The target is a DUF3575 domain-containing protein from Bacteroidota, and its site poses a mixed chemical problem. The center is a greasy face of β-strands, including F151, I153, I159, I161, L198, A200 and I202. Around it lie loops of different character: acidic D73 and E74, aromatic F76 and Y78, and basic K105 and K154. A binder has to bury the hydrophobic center while satisfying charged and polar groups at the rim.

Target: MKKVLILTSIFILAISGQLSAQSDTLAFKKTIYSFMPQYLINRGIRIDIEKQISGKHFIQICPQFYLSEKDNDESFVYDENSYNSLIGGGVNVYHKIFAHSNFTKNGLYFSYGVSYNYFEIEYFDEYLGSTINANATIQKMGFDITLGYQFMIKQIISIDIFTGAGTRYSIMETNSDNKDKFNATYFGYNYTGNLLLLGARIGVIL

The starting design is a 72-residue minibinder with two helices. Helix 1 is rich in arginine and runs along the acidic loop, where R4 and R8 meet target D73 and R12 meets S75 and F76. Helix 2 supplies most of the hydrophobic contact, with E47 and D48 beside target K154 at one end and Q65 near target Q38 at the other.

Starting design: RRERRRRRRRRRLRLARELLERARELLEKAREKVEENGSGLLDDDNEDAILNFALALVYMVIAIQIMMSMAR

Predicted complex (target, then binder):
Amino acid sequence: MKKVLILTSIFILAISGQLSAQSDTLAFKKTIYSFMPQYLINRGIRIDIEKQISGKHFIQICPQFYLSEKDNDESFVYDENSYNSLIGGGVNVYHKIFAHSNFTKNGLYFSYGVSYNYFEIEYFDEYLGSTINANATIQKMGFDITLGYQFMIKQIISIDIFTGAGTRYSIMETNSDNKDKFNATYFGYNYTGNLLLLGARIGVIL
Amino acid sequence: RRERRRRRRRRRLRLARELLERARELLEKAREKVEENGSGLLDDDNEDAILNFALALVYMVIAIQIMMSMAR
Repeated sequence: MKKVLILTSIFILAISGQLSAQSDTLAFKKTIYSFMPQYLINRGIRIDIEKQISGKHFIQICPQFYLSEKDNDESFVYDENSYNSLIGGGVNVYHKIFAHSNFTKNGLYFSYGVSYNYFEIEYFDEYLGSTINANATIQKMGFDITLGYQFMIKQIISIDIFTGAGTRYSIMETNSDNKDKFNATYFGYNYTGNLLLLGARIGVIL
Repeated sequence: RRERRRRRRRRRLRLARELLERARELLEKAREKVEENGSGLLDDDNEDAILNFALALVYMVIAIQIMMSMAR
């Protein structure tokens, strides 16, 4: 009985999505280029590129780049461990599904996607009262689901507010014994676990 | 070390406060535009008000994220 309810729900959702896609074919020829200012907190820059695939369905590709030559007291990265240098990059890919087909207006959407990040971190590690210079590499993988609202202002400016949930799995390799670093918060480069998402994008529609 | 953490935390609180104040100012501007036009906020004729409202939401999201970065 429980399996039948789950299968029935999936089937109904699939049919509903198919019917909606068949009835909503308003083309959107422009591309949206957005910036997520929140990534600056983590010493990163994220650019989001959004383009219609078909109907209500958009693809969103989000390259990211991270660079910091020195951790300092002015950093907004909340981590119990300081670092000497950080370089990294990544990409997120999302399927974005709008609730409507009129893209000259504001709209609700649902999205899901995956992410991959790679970081190289140099940091000081304490050992027997001495400081050693350690090096780490981190691979972080993720899956997200989000619900958001996108403002299309004068068909020039896009502002997008979203919330959601995700999961992250990180693998850290270091020449130190301690692999339990940079993972204290959702923003940690080495975070593994579930998280709640809250974000904002500001962009242009070209 | 402890003093550096306190300095960091005070800076983050100050930034979050400034962002929330800017959000409040933008919300007030959006309200004024809606009252001038005499129509609902999300009407097509209120694009300037919608811009101010959406930017206020952006500032609030960033402020919330800064505050969450300080939570343990």

Every outcome and structure here is a model's computed view of the interface, not a laboratory measurement. Whether any of these designs really binds is unknown. Every mutation is in the binder, and each candidate is compared with the working design, the best so far.

### Candidate 1: L42M and R72K

Following L42M and R72K, binding to the target is predicted to be reduced, and the working design stays as it was. Both positions lie in loops. L42 only grazes target N106 and Y149, and R72 only grazes E80 and A184. The model settles on no reliable pose for the variant, so such slight contacts leave the drop unexplained.

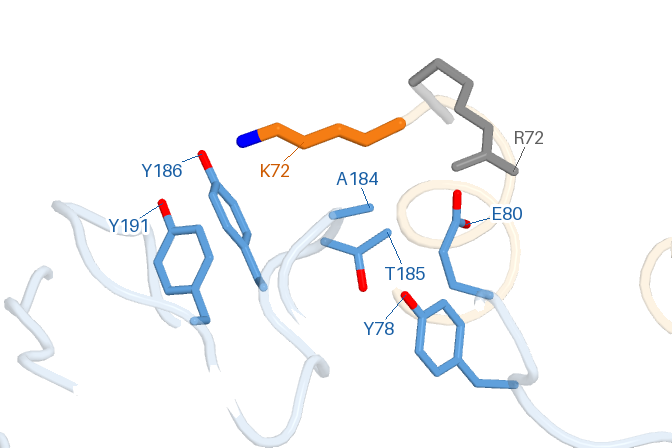
Close-up of R72K near target E80, A184 and T185, with the old side chain gray, the new one orange and the target's residues blue. These views use one predicted model apiece and draw its polar contacts as dashes; the discussion ignores those that don't recur across predictions.

### Candidate 2: R7Y and S69V

R7Y and S69V vs. the working design (predicted binding): a tie, so neither mutation is kept. On helix 1, R7 has no lasting contact with the target. On helix 2, S69 sits against target F187. Valine could plausibly keep a nonpolar contact there, but the variant's pose is too uncertain to show it.

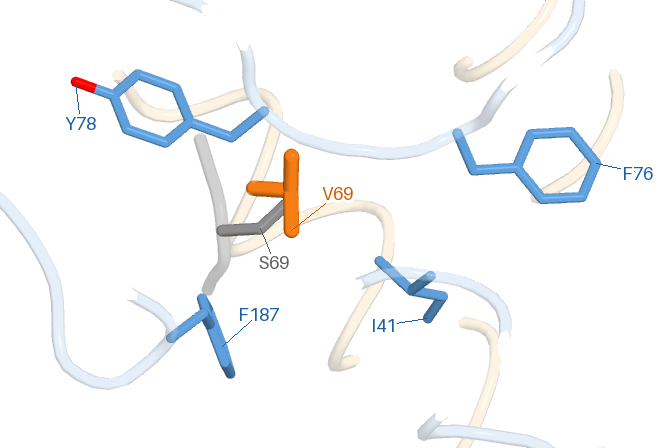
Close-up of S69V, with target I41, F76, Y78 and F187.

### Candidate 3: R12N

Carrying R12N, the binder is probably stronger than the working design, and N12 is carried forward. On helix 1, R12 hydrogen-bonds to the backbone of target S75 and F76 and lies against the F76 ring. N12 is shorter and uncharged, and merely brushes F76. Meanwhile, binder R11 gains a hydrogen bond to the S75 backbone and R72 comes to rest on A184. The shorter side chain may let its neighbors settle better, but the direct contacts alone would not forecast a gain.

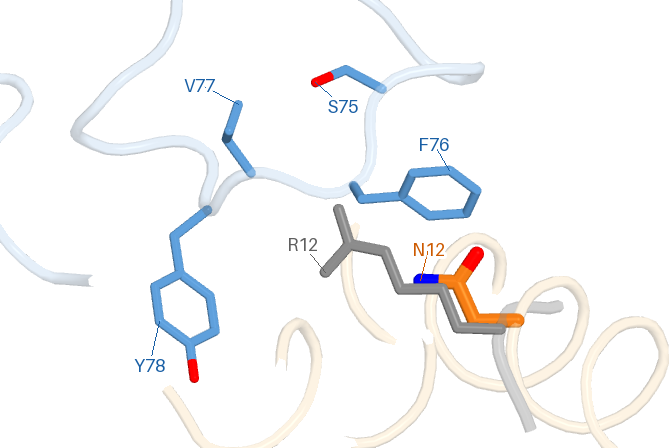
Close-up of R12N beside target S75, F76, V77 and Y78.

### Candidate 4: R1G and R11I

Judged against the working design, the R1G and R11I variant's predicted hold on the target is neither firmer nor looser, and the pair is set aside. R1 touches nothing before or after. R11 hydrogen-bonds to the backbone of target D73, E74 and S75 and covers part of F76, while I11 keeps none of this. Binder Q65 also exchanges its hydrogen bond with target Q38 for one to the L198 backbone. That new bond may offset part of the loss.

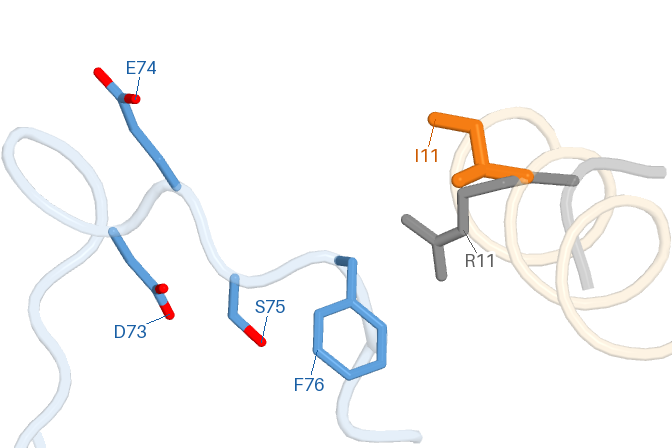
Close-up of R11I, with target D73, E74, S75 and F76.

### Candidate 5: L57I and Q65M

Following L57I and Q65M, binding to the target is predicted to be greatly reduced, and the working design is retained. Both positions are on helix 2. L57 fills space against target F151 and I161, and Q65 hydrogen-bonds to Q38 while touching I41 and F187. Methionine cannot replace that side-chain hydrogen bond, which may contribute to the loss. With no dependable pose and two mutations together, the blame cannot be divided.

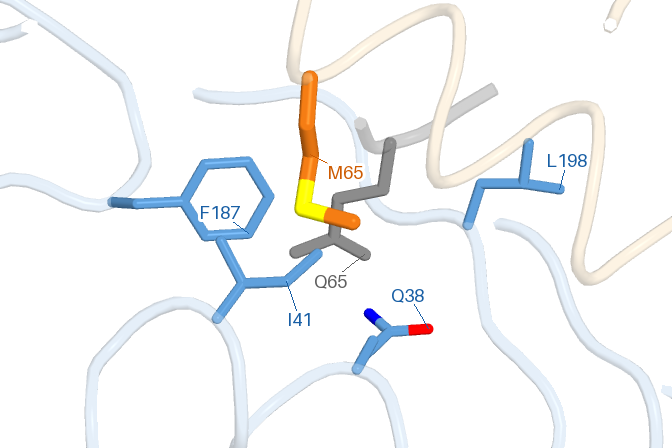
Close-up of Q65M, with target Q38, I41, F187 and L198.

### Candidate 6: I66A

I66A vs. the working design (predicted binding): a large advantage to the working design, which stays in place. I66, on helix 2, makes only light contact with target I41. Alanine removes most of its hydrophobic bulk, a likely part of the cause. Still, so small a contact does not account for so large a drop, and the variant's pose is unclear.

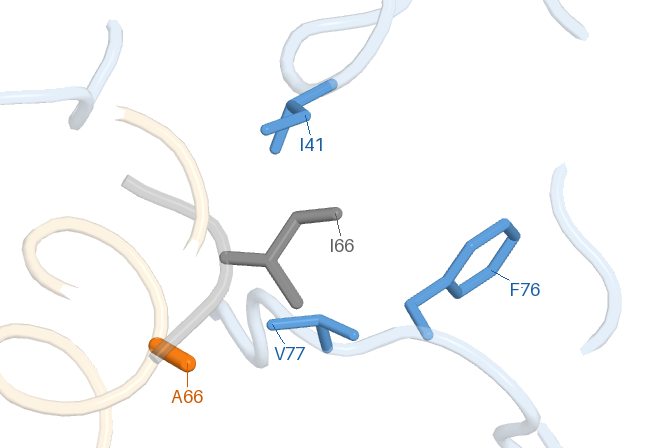
Close-up of I66A, with target I41, F76 and V77.

### Candidate 7: L15K and D44E

Carrying L15K and D44E, the binder is probably weaker than the working design, so neither mutation is adopted. L15, on helix 1, rests on the target's F76 ring, and D44, in the loop between the helices, forms a salt bridge with target K105. Glutamate keeps the charge at 44, whereas lysine puts a charge where a greasy side chain met an aromatic one. That swap may be the costlier, though the pair was not separated and no clear pose emerges.

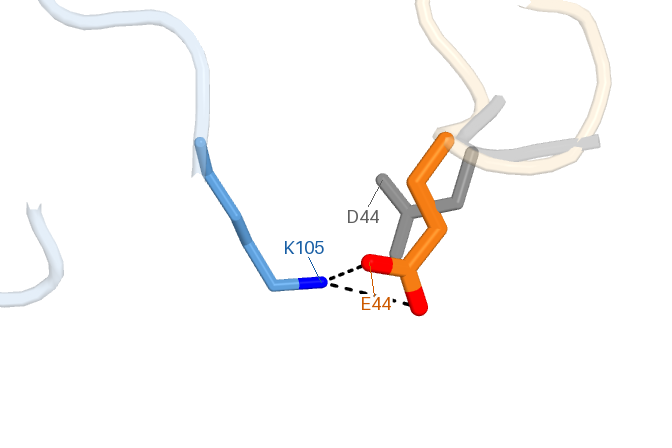
Close-up of D44E beside target K105.

### Candidate 8: L51Y and I66F

Judged against the working design, the L51Y and I66F variant's predicted hold on the target is far looser, and the earlier residues remain. L51, on helix 2, sits against target I153, and I66 lightly meets I41. Both replacements are bulky aromatics, which may not fit the space available. The model gives no trustworthy pose, so which one matters more stays open.

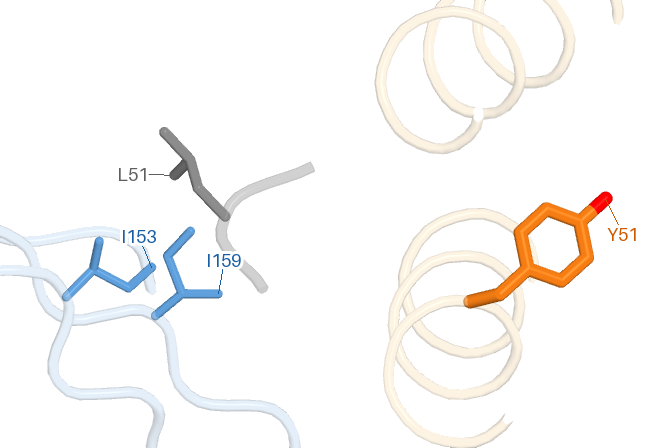
Close-up of L51Y near target I153 and I159, with the variant laid onto the earlier design's pose.

### Candidate 9: I62V and Q65N

Following I62V and Q65N, binding to the target is predicted to be greatly enhanced, and both mutations enter the working design. On helix 2, V62 keeps the contact that I62 makes with target P37. Q65 hydrogen-bonds to Q38 and touches I41 and F187. The shorter N65 still touches Q38 and F187, but its hydrogen bond now goes to the L198 backbone. Elsewhere, binder R7 forms a salt bridge with target D73, R5 reaches Y78, and S69 hydrogen-bonds to the F76 backbone. The better-satisfied polar rim may explain the gain, but the two mutations share the credit.

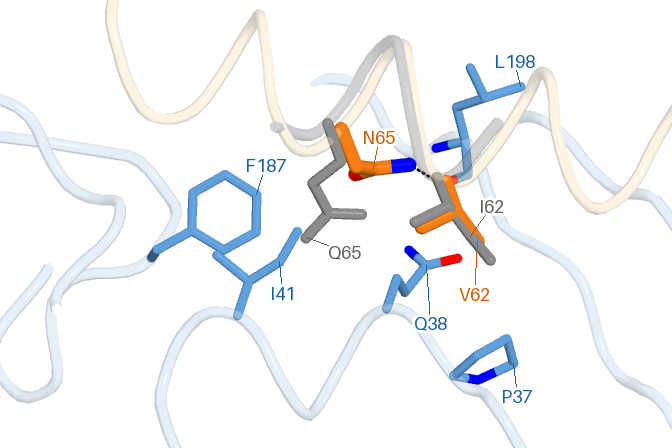
Close-up of I62V and Q65N, with target P37, Q38, I41, F187 and L198.

### Candidate 10: A54P

A54P vs. the working design (predicted binding): a large advantage to the working design, so A54 stays. This small residue sits mid-helix against target F151 and I159. Proline lacks the backbone NH that a helix uses for hydrogen bonding, so it probably disturbs helix 2 itself. No reliable pose is available to confirm this.

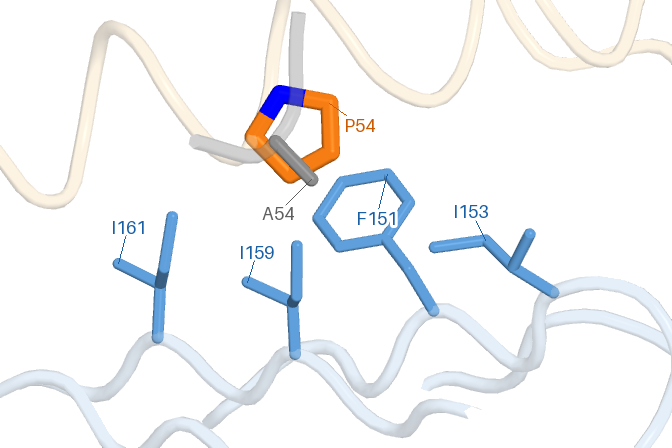
Close-up of A54P, with target F151, I153, I159 and I161.

### Candidate 11: R5G and R72K

Carrying R5G and R72K, the binder is probably no different from the working design, and the pair is not carried forward. R5, on helix 1, lies against target Y78, and R72 hydrogen-bonds to the backbone of A184. Both contacts vanish, as does a backbone-to-backbone hydrogen bond between binder S69 and target Y78. These edge contacts therefore seem to add little to the predicted binding.

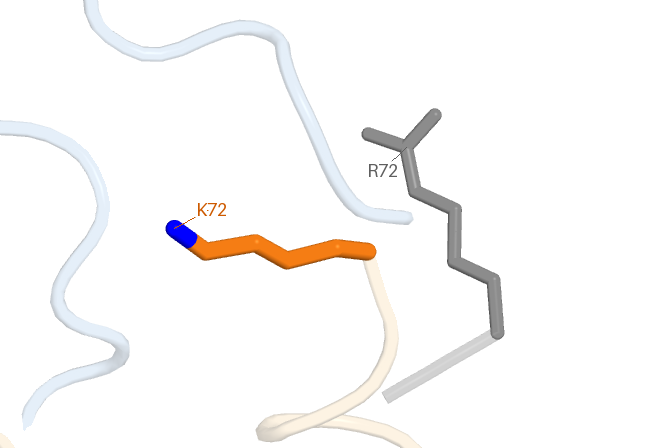
Close-up of R72K, with the old binder laid onto the new pose and no target residue near enough to draw.

### Candidate 12: E47Q and N65H

Judged against the working design, the E47Q and N65H variant's predicted hold on the target is far looser, and E47 and N65 stay. E47 lies along target K154 and hydrogen-bonds to its backbone, and N65 hydrogen-bonds to the L198 backbone. Glutamine gives up the negative charge beside a lysine, and histidine is a bulkier ring. Either could hurt, but without a clear pose the two effects cannot be told apart.

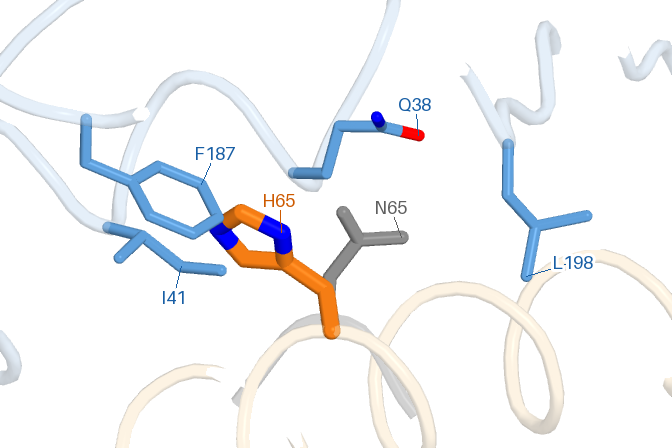
Close-up of N65H near target Q38, I41, F187 and L198, with the variant laid onto the earlier design's pose.

### Candidate 13: A54G and N65D

Following A54G and N65D, binding to the target is predicted to be greatly reduced, and the working design is unchanged. A54 touches target F151 and I159, and glycine both removes that methyl group and loosens a helix. Aspartate is close to asparagine in size but brings a negative charge to position 65. Both changes are plausible causes, and the unsettled pose favors neither.

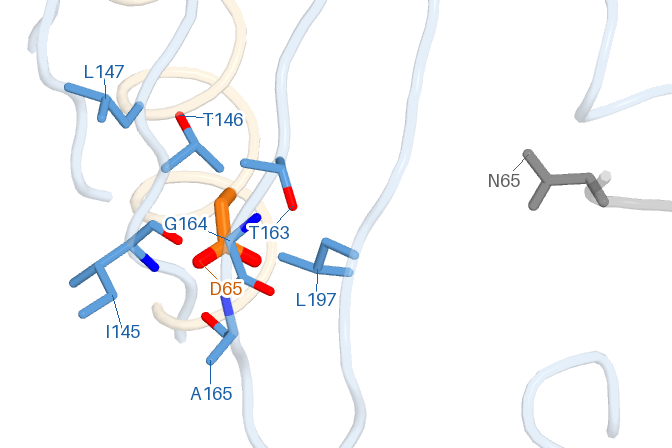
Close-up of N65D, laid onto the earlier design's pose, with nearby target residues including I145, L147, T163 and L197.

### Candidate 14: V62M

V62M vs. the working design (predicted binding): a tie, and V62 is kept. V62 meets only target P37, while the longer M62 also reaches Q38, I41 and F76. Binder R8 gains contact with D79, but R5 leaves Y78, and S69 loses its hydrogen bonds to the backbone of F76 and Y78. The added hydrophobic contact is probably balanced by these polar losses.

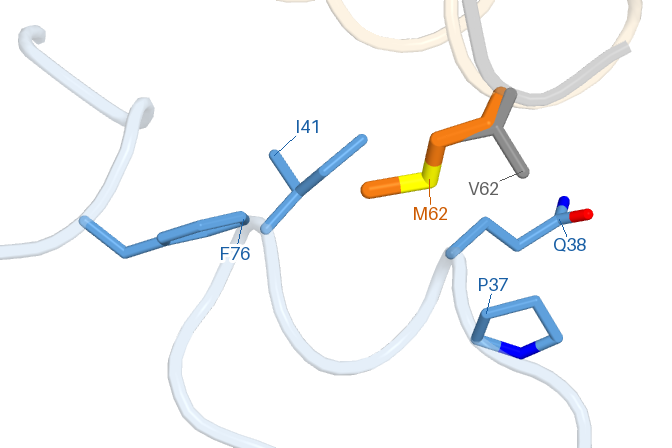
Close-up of V62M, with target P37, Q38, I41 and F76.

### Candidate 15: R5H and V58A

Carrying R5H and V58A, the binder is probably much weaker than the working design, which stays as it was. R5 touches target Y78, and V58 fills space against A200 and I202 on the strand face. Since R5G with R72K cost nothing, trimming V58 to alanine is the likelier source of the loss. That remains an inference, as no firm pose is predicted.

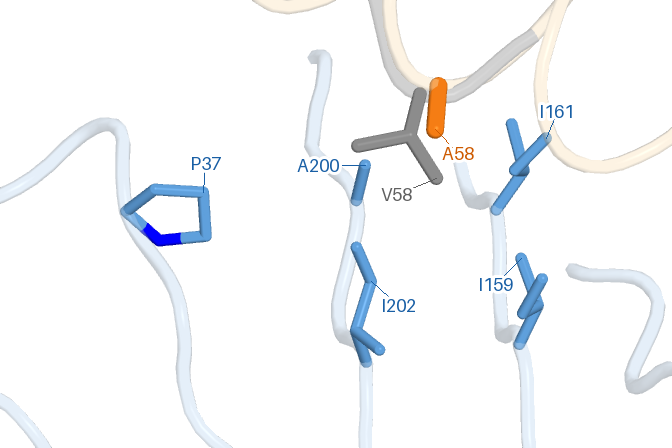
Close-up of V58A, with target P37, I159, I161, A200 and I202.

### Candidate 16: D48E and S69R

Judged against the working design, the D48E and S69R variant's predicted hold on the target is far looser, and neither mutation is taken up. D48 forms a salt bridge with target K154, but E48, though equally charged, makes no lasting contact. S69 hydrogen-bonds to the F76 backbone, while R69 lies over I41 and F187 instead. Binder R8, I66 and M68 also lose contacts with S75, F76 and Y186. The large arginine may displace its surroundings, though the lost salt bridge could matter as much.

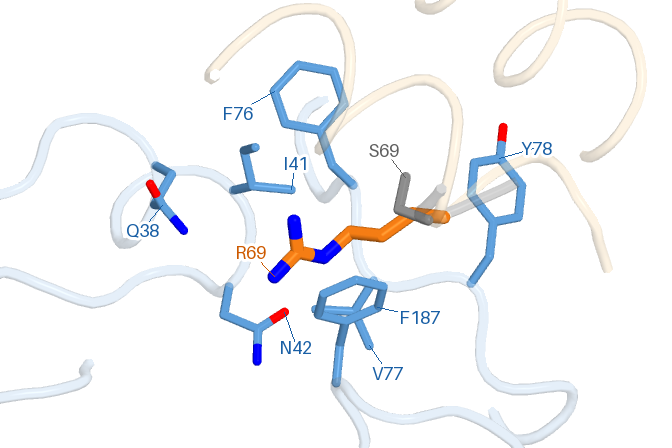
Close-up of S69R, with target I41, F76, Y78 and F187 among the residues drawn.

### Candidate 17: I50Q and R72Q

Following I50Q and R72Q, binding to the target is predicted to be enhanced, and both mutations join the working design. I50, near the start of helix 2, rests on target F151, whereas Q50 hydrogen-bonds to N106. In the tail, R72 gives up its hydrogen bond to the A184 backbone and Q72 touches T185. Binder R8 and R11 lose some backbone hydrogen bonds along the acidic loop. A polar partner for N106 may outweigh these losses, but the pair was not separated.

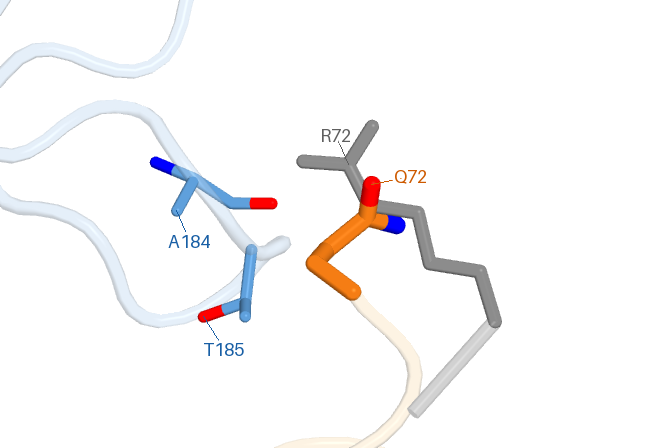
Close-up of R72Q beside target A184 and T185, with the old binder laid onto the new pose.

### Candidate 18: L42F

L42F vs. the working design (predicted binding): a tie, and L42 stays. L42 skims target N106, Y149 and F151, while the larger F42 lies firmly against the two aromatic rings. Binder R8 also gains a salt bridge with D73, and N12 a hydrogen bond to the F76 backbone. Why these additions bring no predicted gain is not evident from the contacts.

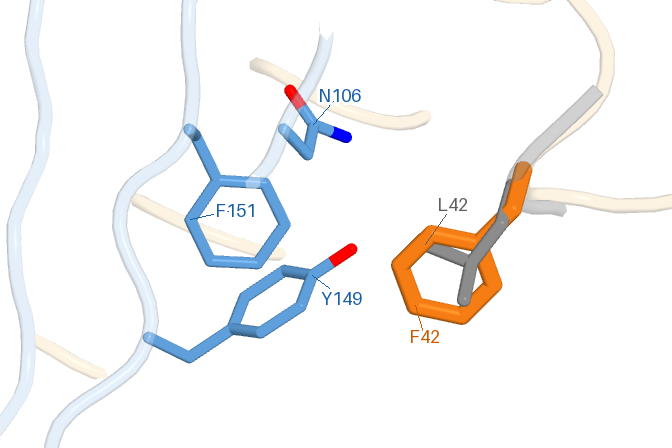
Close-up of L42F, with target N106, Y149 and F151.

### The final design and what the site favors

The best design overall is the one from candidate 17, carrying R12N, I50Q, I62V, Q65N and R72Q. Its binding is predicted to be far stronger than the starting design's, with a confidently modelled interface.

Final design: RRERRRRRRRRNLRLARELLERARELLEKAREKVEENGSGLLDDDNEDAQLNFALALVYMVVAINIMMSMAQ

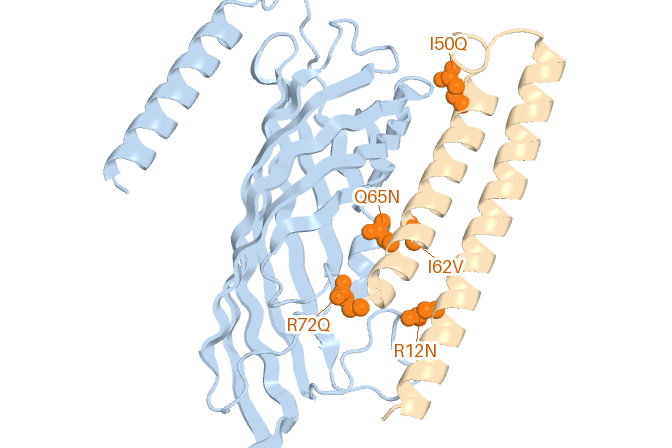
The whole final complex, with the target pale blue, the binder pale orange and the side chains that differ from the start shown as orange spheres.

The predictions favor a binder whose second helix carries the interface. Its L51, F53, L55, L57, V58, V61 and I64 cover the target's strand face, and the trials that altered L51, L57 or V58 all fared far worse, though always with a second mutation. Position 54 favors alanine: proline alone is very costly, and glycine fails in company. Position 66 favors isoleucine, since alanine alone is far worse and phenylalanine fails alongside L51Y.

Position 65 favors a short, neutral, polar side chain. Asparagine arrives with a large gain, while methionine, histidine and aspartate each appear in much weaker variants, all in pairs. Position 62 accepts valine or methionine. At the rim, acidic E47 and D48 suit target K154, and a polar residue at 50 can meet N106.

Helix 1 is more forgiving. Arginines facing D73 make sensible charge pairs, yet changes at 5, 7 and 11 can leave the prediction level, and asparagine is preferred to arginine at 12. The predictions advise against proline or glycine within helix 2, trimming its hydrophobic residues, and judging a mutation by added contacts alone: V62M and L42F both gain contact without any predicted benefit.